Scientist: The target is a YcfA family protein from Halobacteria: MGRRRYSGEDVRKVLVNHGPFYVDRIRGDHYILRWEPPADHDSSSRTVPVPDHDDLSTGTLRAIGEQAGMKDFQAFLDWLDRNS

The starting nanobody, numbered sequentially along the chain, is: EVQLQASGGGFVQPGGSLRLSCAASGYTSSSDAVGWFRQAPGKEREFVSAIFIIIDGVTYYADSVKGRFTISRDNSKNTVYLQMNSLRAEDTATYYCAPLSGIKLRGRVDSIGYWGQGTQVTVSS

Modelled complex:
């Protein structure tokens, strides 16, 4: 019954390669990912800090998913699993 | 895979508008996105637009349709729409919708294996 491990590198690569985000900058041990909605949208841009750690906690993964705009946490994990 | 049905095509004059619909026969939580593609006679099928199902508010457009087409969805009806405005003769094509999973949306035209019948859009004077 082991939890799958999710590294910051894996999460970052999925968000960038399979999602709409790009690496805006690196700050300390975090990659700061961003997405800007199209100009005619009413949505705000999103900023998603991703720690460059080998084994992200469940709490950190939840925060990343929420900041990215994922529908729910399980959907986020499933997405990571099929694209890692 | 989910069966997607495109509808709403028709005949329209240049400058006109149409709204296409892409309805799933059932909900699909395994699809990352839904994409619209089109194929004119004698040409290869090309990407038009996509919307993420799994991430709120994320859309993509081919350069040729930016500013004229708008993709949207209604989760309560399990339906994705393509609003096409300022239509031009070169938009004439059969339009298809398909589920997308994984990836480089612009590059994954053939991975679904089945395109369905599509809906014809004809823009002519």
């Amino acid at each position: 019954m082991g939890r799958r491990r999710y590294s910051g590198e894996d999460v970052r690569k999925v968000l960038v390669n399979h999602g709409p985000f790009y690496v805006d900058r690196i700050r300390g041990d975090h990659y700061i990912l961003r997405w800007e909605p199209p100009a005619d949208h009413d949505s705000s841009s999103r900023t998603v800090p991703v720690p460059d750690h080998d084994d992200l906690s469940t709490g950190t993964l939840r925060a990343i998913g929420e900041q990215a705009g994922m529908k729910d946490f399980q959907a986020f994990l499933d997405w990571l699993d099929r694209n890692s | 895979e989910v069966q997607l049905q495109a509808s709403g095509g028709g005949f329209v004059q240049p400058g006109g508008s149409l709204r296409l619909s892409c309805a799933a026969s059932g909900y699909t939580s395994s699809s990352d996105a839904v994409g619209w593609f089109r194929q004119a006679p004698g040409k290869e099928r090309e990407f038009v637009s996509a919307i993420f199902i799994i991430i709120d508010g994320v859309t993509y457009y081919a350069d040729s349709v930016k500013g004229r087409f708008t993709i949207s969805r209604d989760n309560s009806k399990n339906t994705v729409y393509l609003q096409m405005n300022s239509l031009r003769a070169e938009d004439t094509a059969t339009y298809y919708c398909a589920p997308l999973s994984g990836i480089k949306l612009r590059g994954r035209v053939d991975s679904i294996g089945y395109w369905g019948q599509g809906t014809q859009v004809t823009v002519s004077s």

Colleague: Every structure and effect here comes from computational prediction, and none has been confirmed by experiment.

Scientist: What does G57E/I103M do to the nanobody?

Colleague: It is predicted to be tolerated, with little change, so the starting design stays. In CDR2, G57 only grazes the target, whereas E57 forms a salt bridge with target R46 and hydrogen bonds with H41 and S43. In CDR3, residue 103 remains peripheral. The added polar contacts bring no net gain, perhaps because they displace bound water.

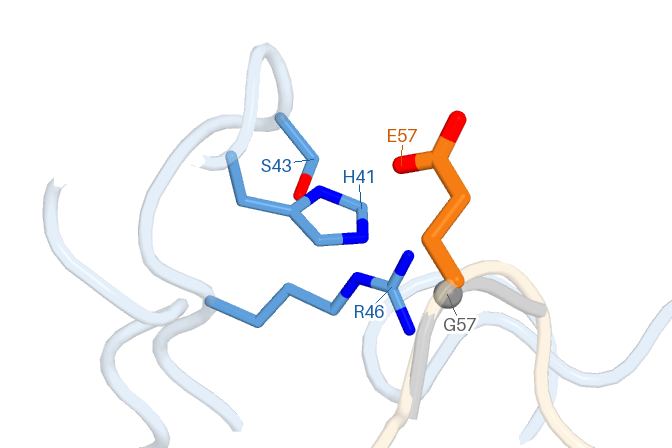
G57E near target H41, S43 and R46, with the old side chain gray, the new one orange and target residues blue. In every panel, a dashed line is a polar contact in that particular model; only those that persist from model to model count as bonds in the text.

Scientist: How about S31I/G57N?

Colleague: This mutant is predicted to boost binding and becomes the best design so far. Residue 31, in CDR1, makes no lasting contact in either form, and N57 only brushes target W35, S43 and R46. The contacts don't explain the gain.

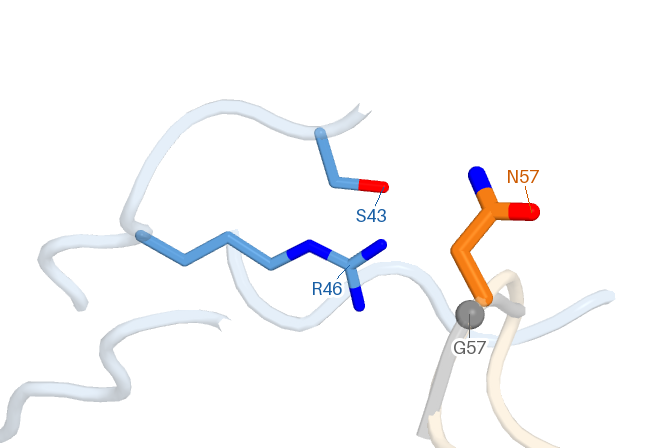
G57N with target S43 and R46.

Scientist: And adding F52H/D56E in CDR2?

Colleague: That is predicted to boost binding greatly, and both replacements carry forward. F52 rested on target G19, while H52 hydrogen bonds to the backbone of target H18 and lies against W79. Histidine plausibly suits this spot by combining a flat ring with polar nitrogens. E56 keeps the main-chain bonds to target R46 and G69 and leans on G69.

Elsewhere, binder D32 trades its salt bridge with target R82 for contact with H18, binder S29 bonds to R82, and binder I54 loses its backbone bond to K71.

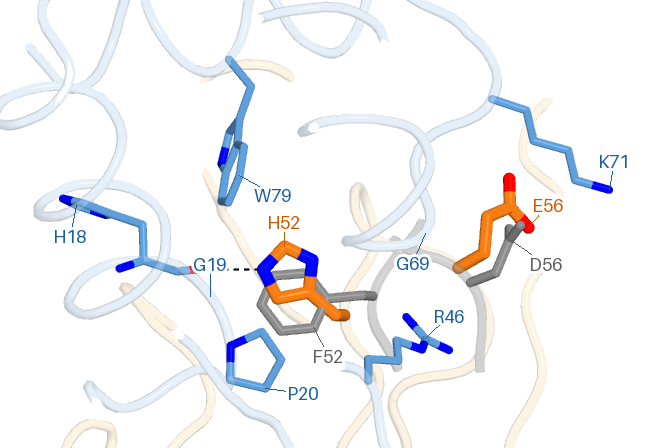
F52H/D56E among target H18, G19, R46, G69 and W79.

Scientist: What comes of T28L/G102N?

Colleague: It is predicted to be advantageous and is now the best design so far. Residue 28 stays off the target, and residue 102 still only skims target N17. The benefit may be indirect: binder K104 gains a hydrogen bond to the backbone of target G19, and binder I55 shifts from target G69 to A68.

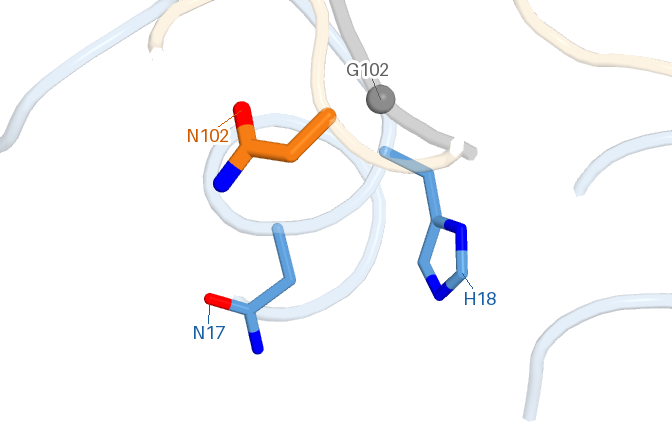
G102N beside target N17 and H18.

Scientist: Staying in CDR3, what about S101Y/K104I?

Colleague: The pair is predicted to diminish binding and is dropped. Residue 101 remains marginal near target N17 and H18. K104 lay along target P20 and hydrogen bonded to the backbone of V16, G19 and F21, whereas I104 hardly reaches G19. A lysine's ammonium group can donate to a cluster of carbonyls, and isoleucine has no equivalent, which probably contributes.

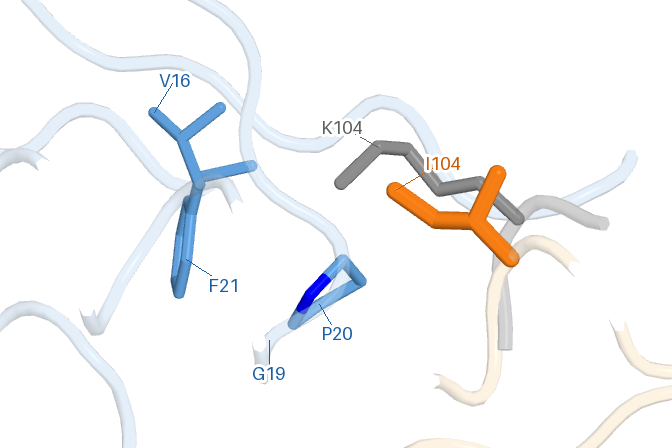
K104I with target V16, G19, P20 and F21.

Scientist: How does S30R/I103S fare?

Colleague: It is predicted to be damaging, so neither is kept. Binder S30 bonded through its backbone to target R82, but R30 loses that bond and puts a positive charge nearby. S103 gives up the isoleucine's hydrophobic contact with target P20. Either loss could be responsible.

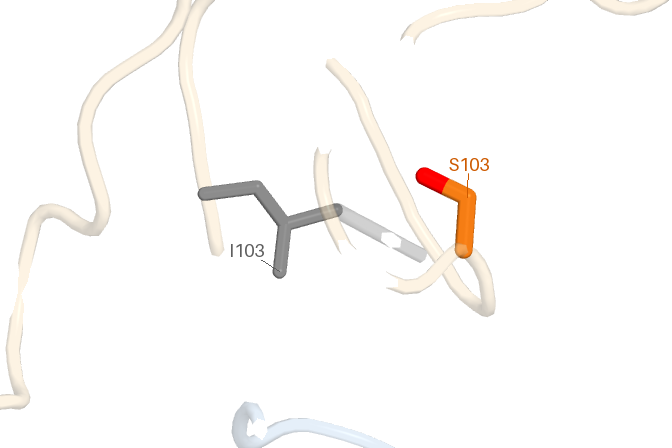
I103S, with the old binder overlaid on the new pose and no target residue near enough to draw.

Scientist: Suppose aromatics go in, with I54W/K104Y?

Colleague: They are predicted to diminish binding and are left out. Binder W54 touches the same target residues as isoleucine, M70 and W79. Y104 lies against target P20 and bonds to its backbone, but loses the lysine's bonds to V16, G19 and F21. A hydroxyl seems an incomplete substitute for the ammonium group, though W54 may share the blame.

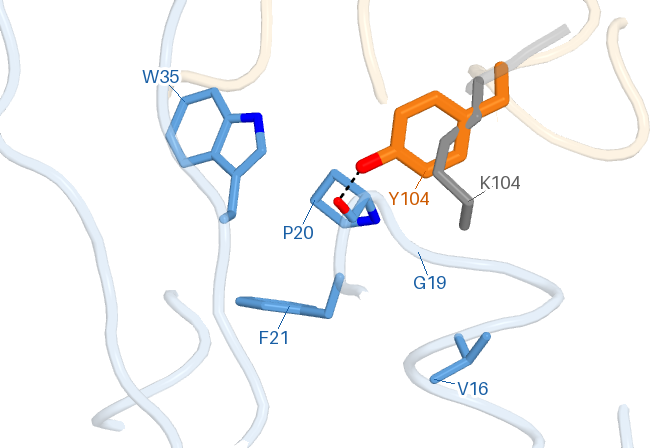
K104Y near target V16, G19, P20, F21 and W35.

Scientist: What if E56D/N57G restores the starting residues there?

Colleague: The predicted effect is neutral, and the best design so far stands. Binder D56 keeps the main-chain bonds and also hydrogen bonds to the backbone of target K71. N57 by now bonds through its backbone to target H41 and R46, and glycine retains only H41. The changes may offset each other. This also suggests that H52 supplied most of the gain from F52H/D56E.

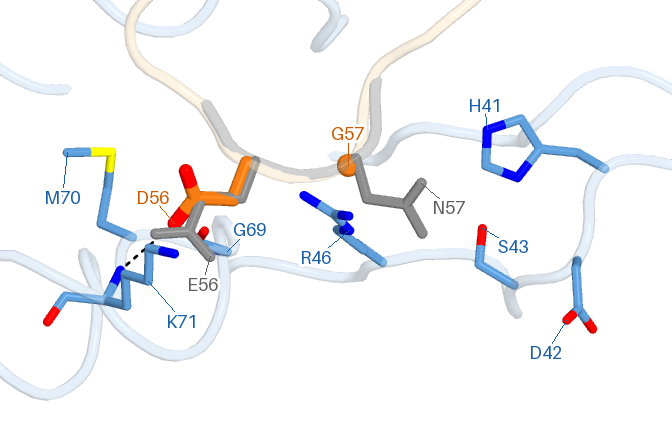
E56D/N57G with target H41, R46, G69 and K71.

Scientist: And H52S/E56W?

Colleague: Here the replacements are predicted to diminish binding sharply, and both are discarded. Serine at 52 reaches neither target H18 nor W79, and binder D32 also loses its hold on H18. W56 preserves the main-chain bonds and rests against target G69 and K71. Losing the histidine therefore looks the likelier cause, although it isn't isolated.

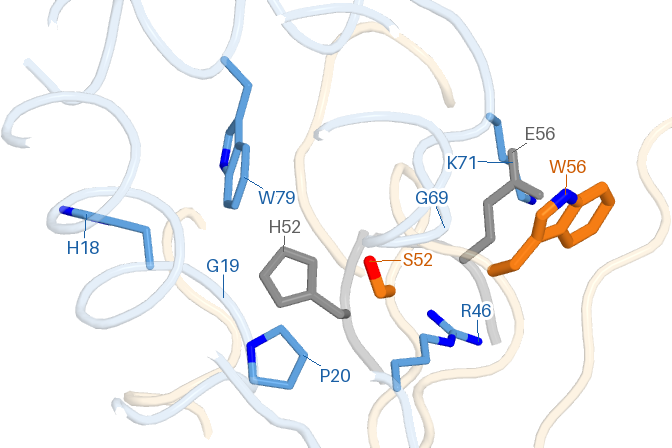
H52S/E56W among target H18, R46, G69, K71 and W79.

Scientist: What happens in CDR1 with S30N/D32N?

Colleague: This mutant is predicted to be tolerated, with no real gain, and isn't adopted. N30 loses the backbone bond to target R82. N32 gives up a salt bridge to R82, which D32 makes again in the best design so far, but keeps the hydrogen bonds to target H18 and W79 and adds N83. Hydrogen bonding appears to matter more than charge at 32.

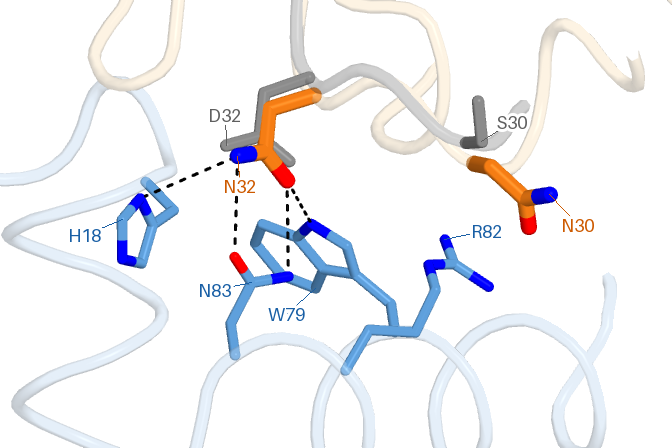
S30N/D32N beside target H18, W79, R82 and N83.

Scientist: What about D32N/I55Y?

Colleague: That combination is predicted to be severely damaging and is set aside. N32 behaves as it did in the tolerated mutant, which points to Y55. Isoleucine sat against target A68, M70 and W79, and tyrosine additionally reaches L15, P20 and F21. Despite touching more, the ring may crowd this hydrophobic pocket or bury its hydroxyl without a partner. Neighboring binder N57 also loses its bond to target R46.

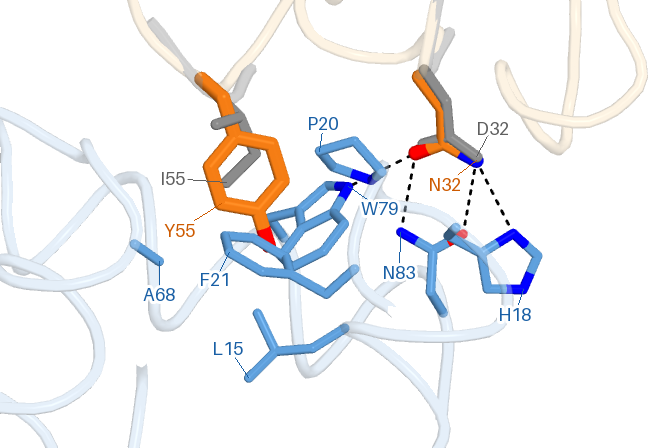
D32N/I55Y among target L15, H18, P20, F21, A68, W79 and N83.

Scientist: How does N57T/N102L compare?

Colleague: It is predicted to diminish binding substantially, so both asparagines stay. T57 keeps the backbone bond to target H41 but now uses its side chain for R46, and binder E56 loses its own bond to R46. L102 merely grazes target G19 and P20. Threonine's branching may disturb a CDR2 backbone shape that glycine, asparagine and glutamate allow.

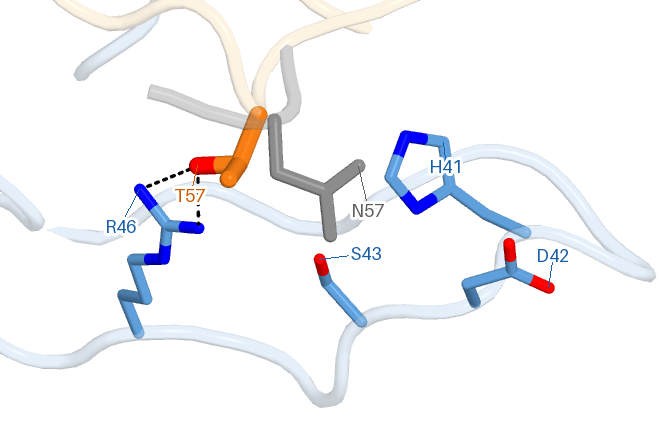
N57T with target H41, D42, S43 and R46.

Scientist: And smaller side chains, V58A/N102S?

Colleague: These are predicted to be damaging and don't carry forward. Binder V58 spanned target P20 and W35, whereas alanine reaches only W35, plausibly leaving a hydrophobic gap. S102 loses a faint contact with target N17. The bonds from binder N57 to target R46 and from binder K104 to target G19 also disappear.

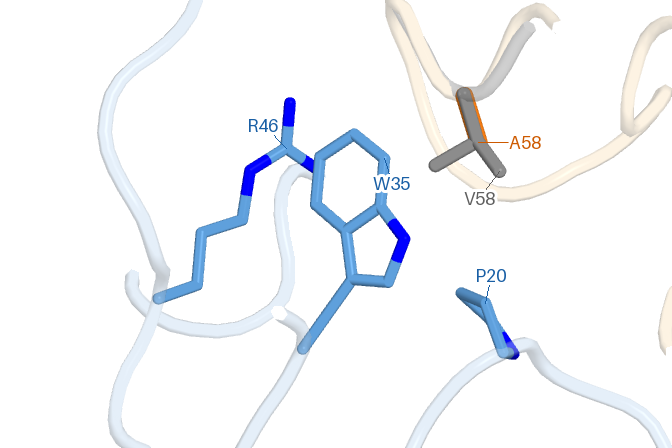
V58A near target P20, W35 and R46.

Scientist: What does N57L/T59V do?

Colleague: It is predicted to be highly damaging, and the best design so far is unchanged. L57 loses the backbone bonds to target H41 and R46. V59 still touches H41 but lacks the hydroxyl that let threonine hydrogen bond to it. This polar edge of the target seems poorly served by hydrocarbon side chains.

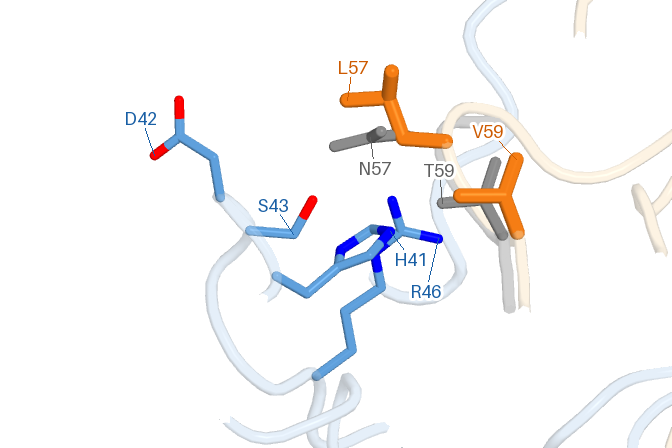
N57L/T59V beside target H41, D42, S43 and R46.

Scientist: Back in CDR3, how about N102L/K104V?

Colleague: This pair is predicted to diminish binding and is not retained. L102 settles against target P20, but binder I103 leaves it, and V104 has no persistent contact at all. As with isoleucine and tyrosine at 104, the bonds to the backbone of target V16, G19 and F21 are gone, which strengthens the case for lysine.

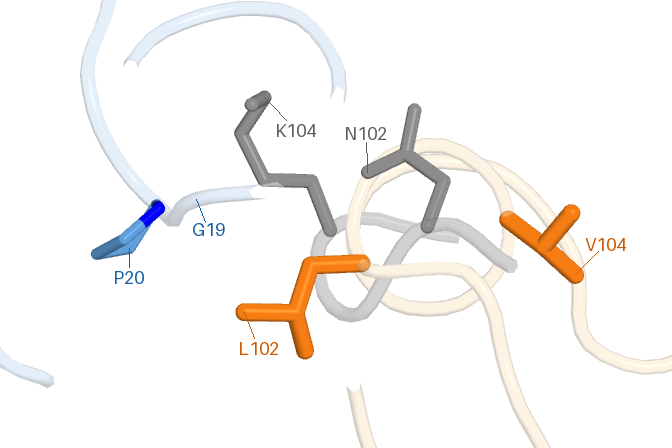
N102L/K104V with target G19 and P20, the old binder overlaid on the new pose.

Scientist: And I55V/E56D?

Colleague: It is predicted to be advantageous and becomes the best design so far. V55 keeps target M70 and W79 and exchanges A68 for P20 and F21, while binder I54 slips off M70. D56 adds the hydrogen bond to the backbone of target K71. Compact valine may fit the pocket more comfortably, and the shorter acid seems better placed, but their shares can't be separated.

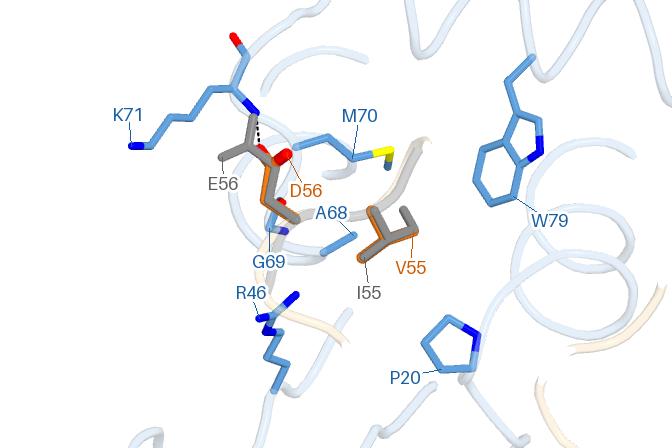
I55V/E56D among target P20, R46, A68, G69, M70, K71 and W79.

Scientist: What follows from D56M/N102D?

Colleague: The mutant is predicted to diminish binding, so it is dropped. M56 retains the main-chain bonds to target R46 and G69 and lies against K71, but its side chain no longer bonds to that residue's backbone. Binder N57 loses its bond to R46, and D102 remains marginal near target N17 and G19. The missing carboxylate at 56 is a plausible cause, though D102 may contribute.

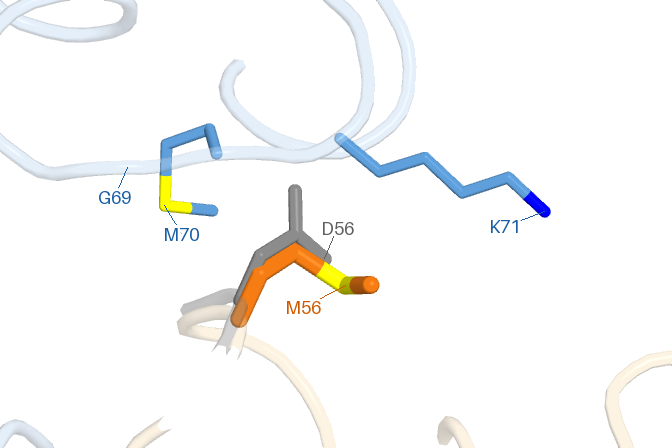
D56M beside target G69, M70 and K71.

Scientist: Which design is best overall?

Colleague: The one carrying T28L/S31I/F52H/I55V/G57N/G102N, with residue 56 back at its original aspartate. It has a confidently modelled interface and is predicted to bind far better than the start: EVQLQASGGGFVQPGGSLRLSCAASGYLSSIDAVGWFRQAPGKEREFVSAIHIIVDNVTYYADSVKGRFTISRDNSKNTVYLQMNSLRAEDTATYYCAPLSNIKLRGRVDSIGYWGQGTQVTVSS

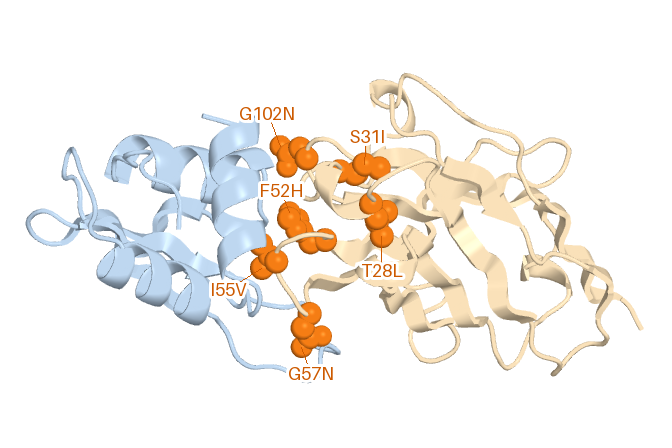
The final complex, with the target pale blue, the binder pale orange and side chains that differ from the start shown as orange spheres.

Scientist: So what does this target want from a binder?

Colleague: The predictions favor an interface led by CDR2. They favor histidine at 52, bridging target H18 and W79, and a compact hydrophobic residue at 55, among target P20, F21, M70 and W79. Binder I54 rests on W79, and V58 covers target P20 and W35. The backbone at 56 and 57 bonds to target H41, R46 and G69, with aspartate at 56 also reaching K71, asparagine suiting 57, and threonine at 59 bonding to H41.

On the flanks, they favor aspartate or asparagine at 32 for target H18 and W79, isoleucine at 103 against target P20, and lysine at 104 for the backbone of target V16, G19 and F21.

Judging from paired replacements, they disfavor large aromatics at 54 to 56, threonine or leucine at 57, smaller side chains at 52, 58 or 103, and replacing K104. Extra contacts alone are no guarantee of better predicted binding.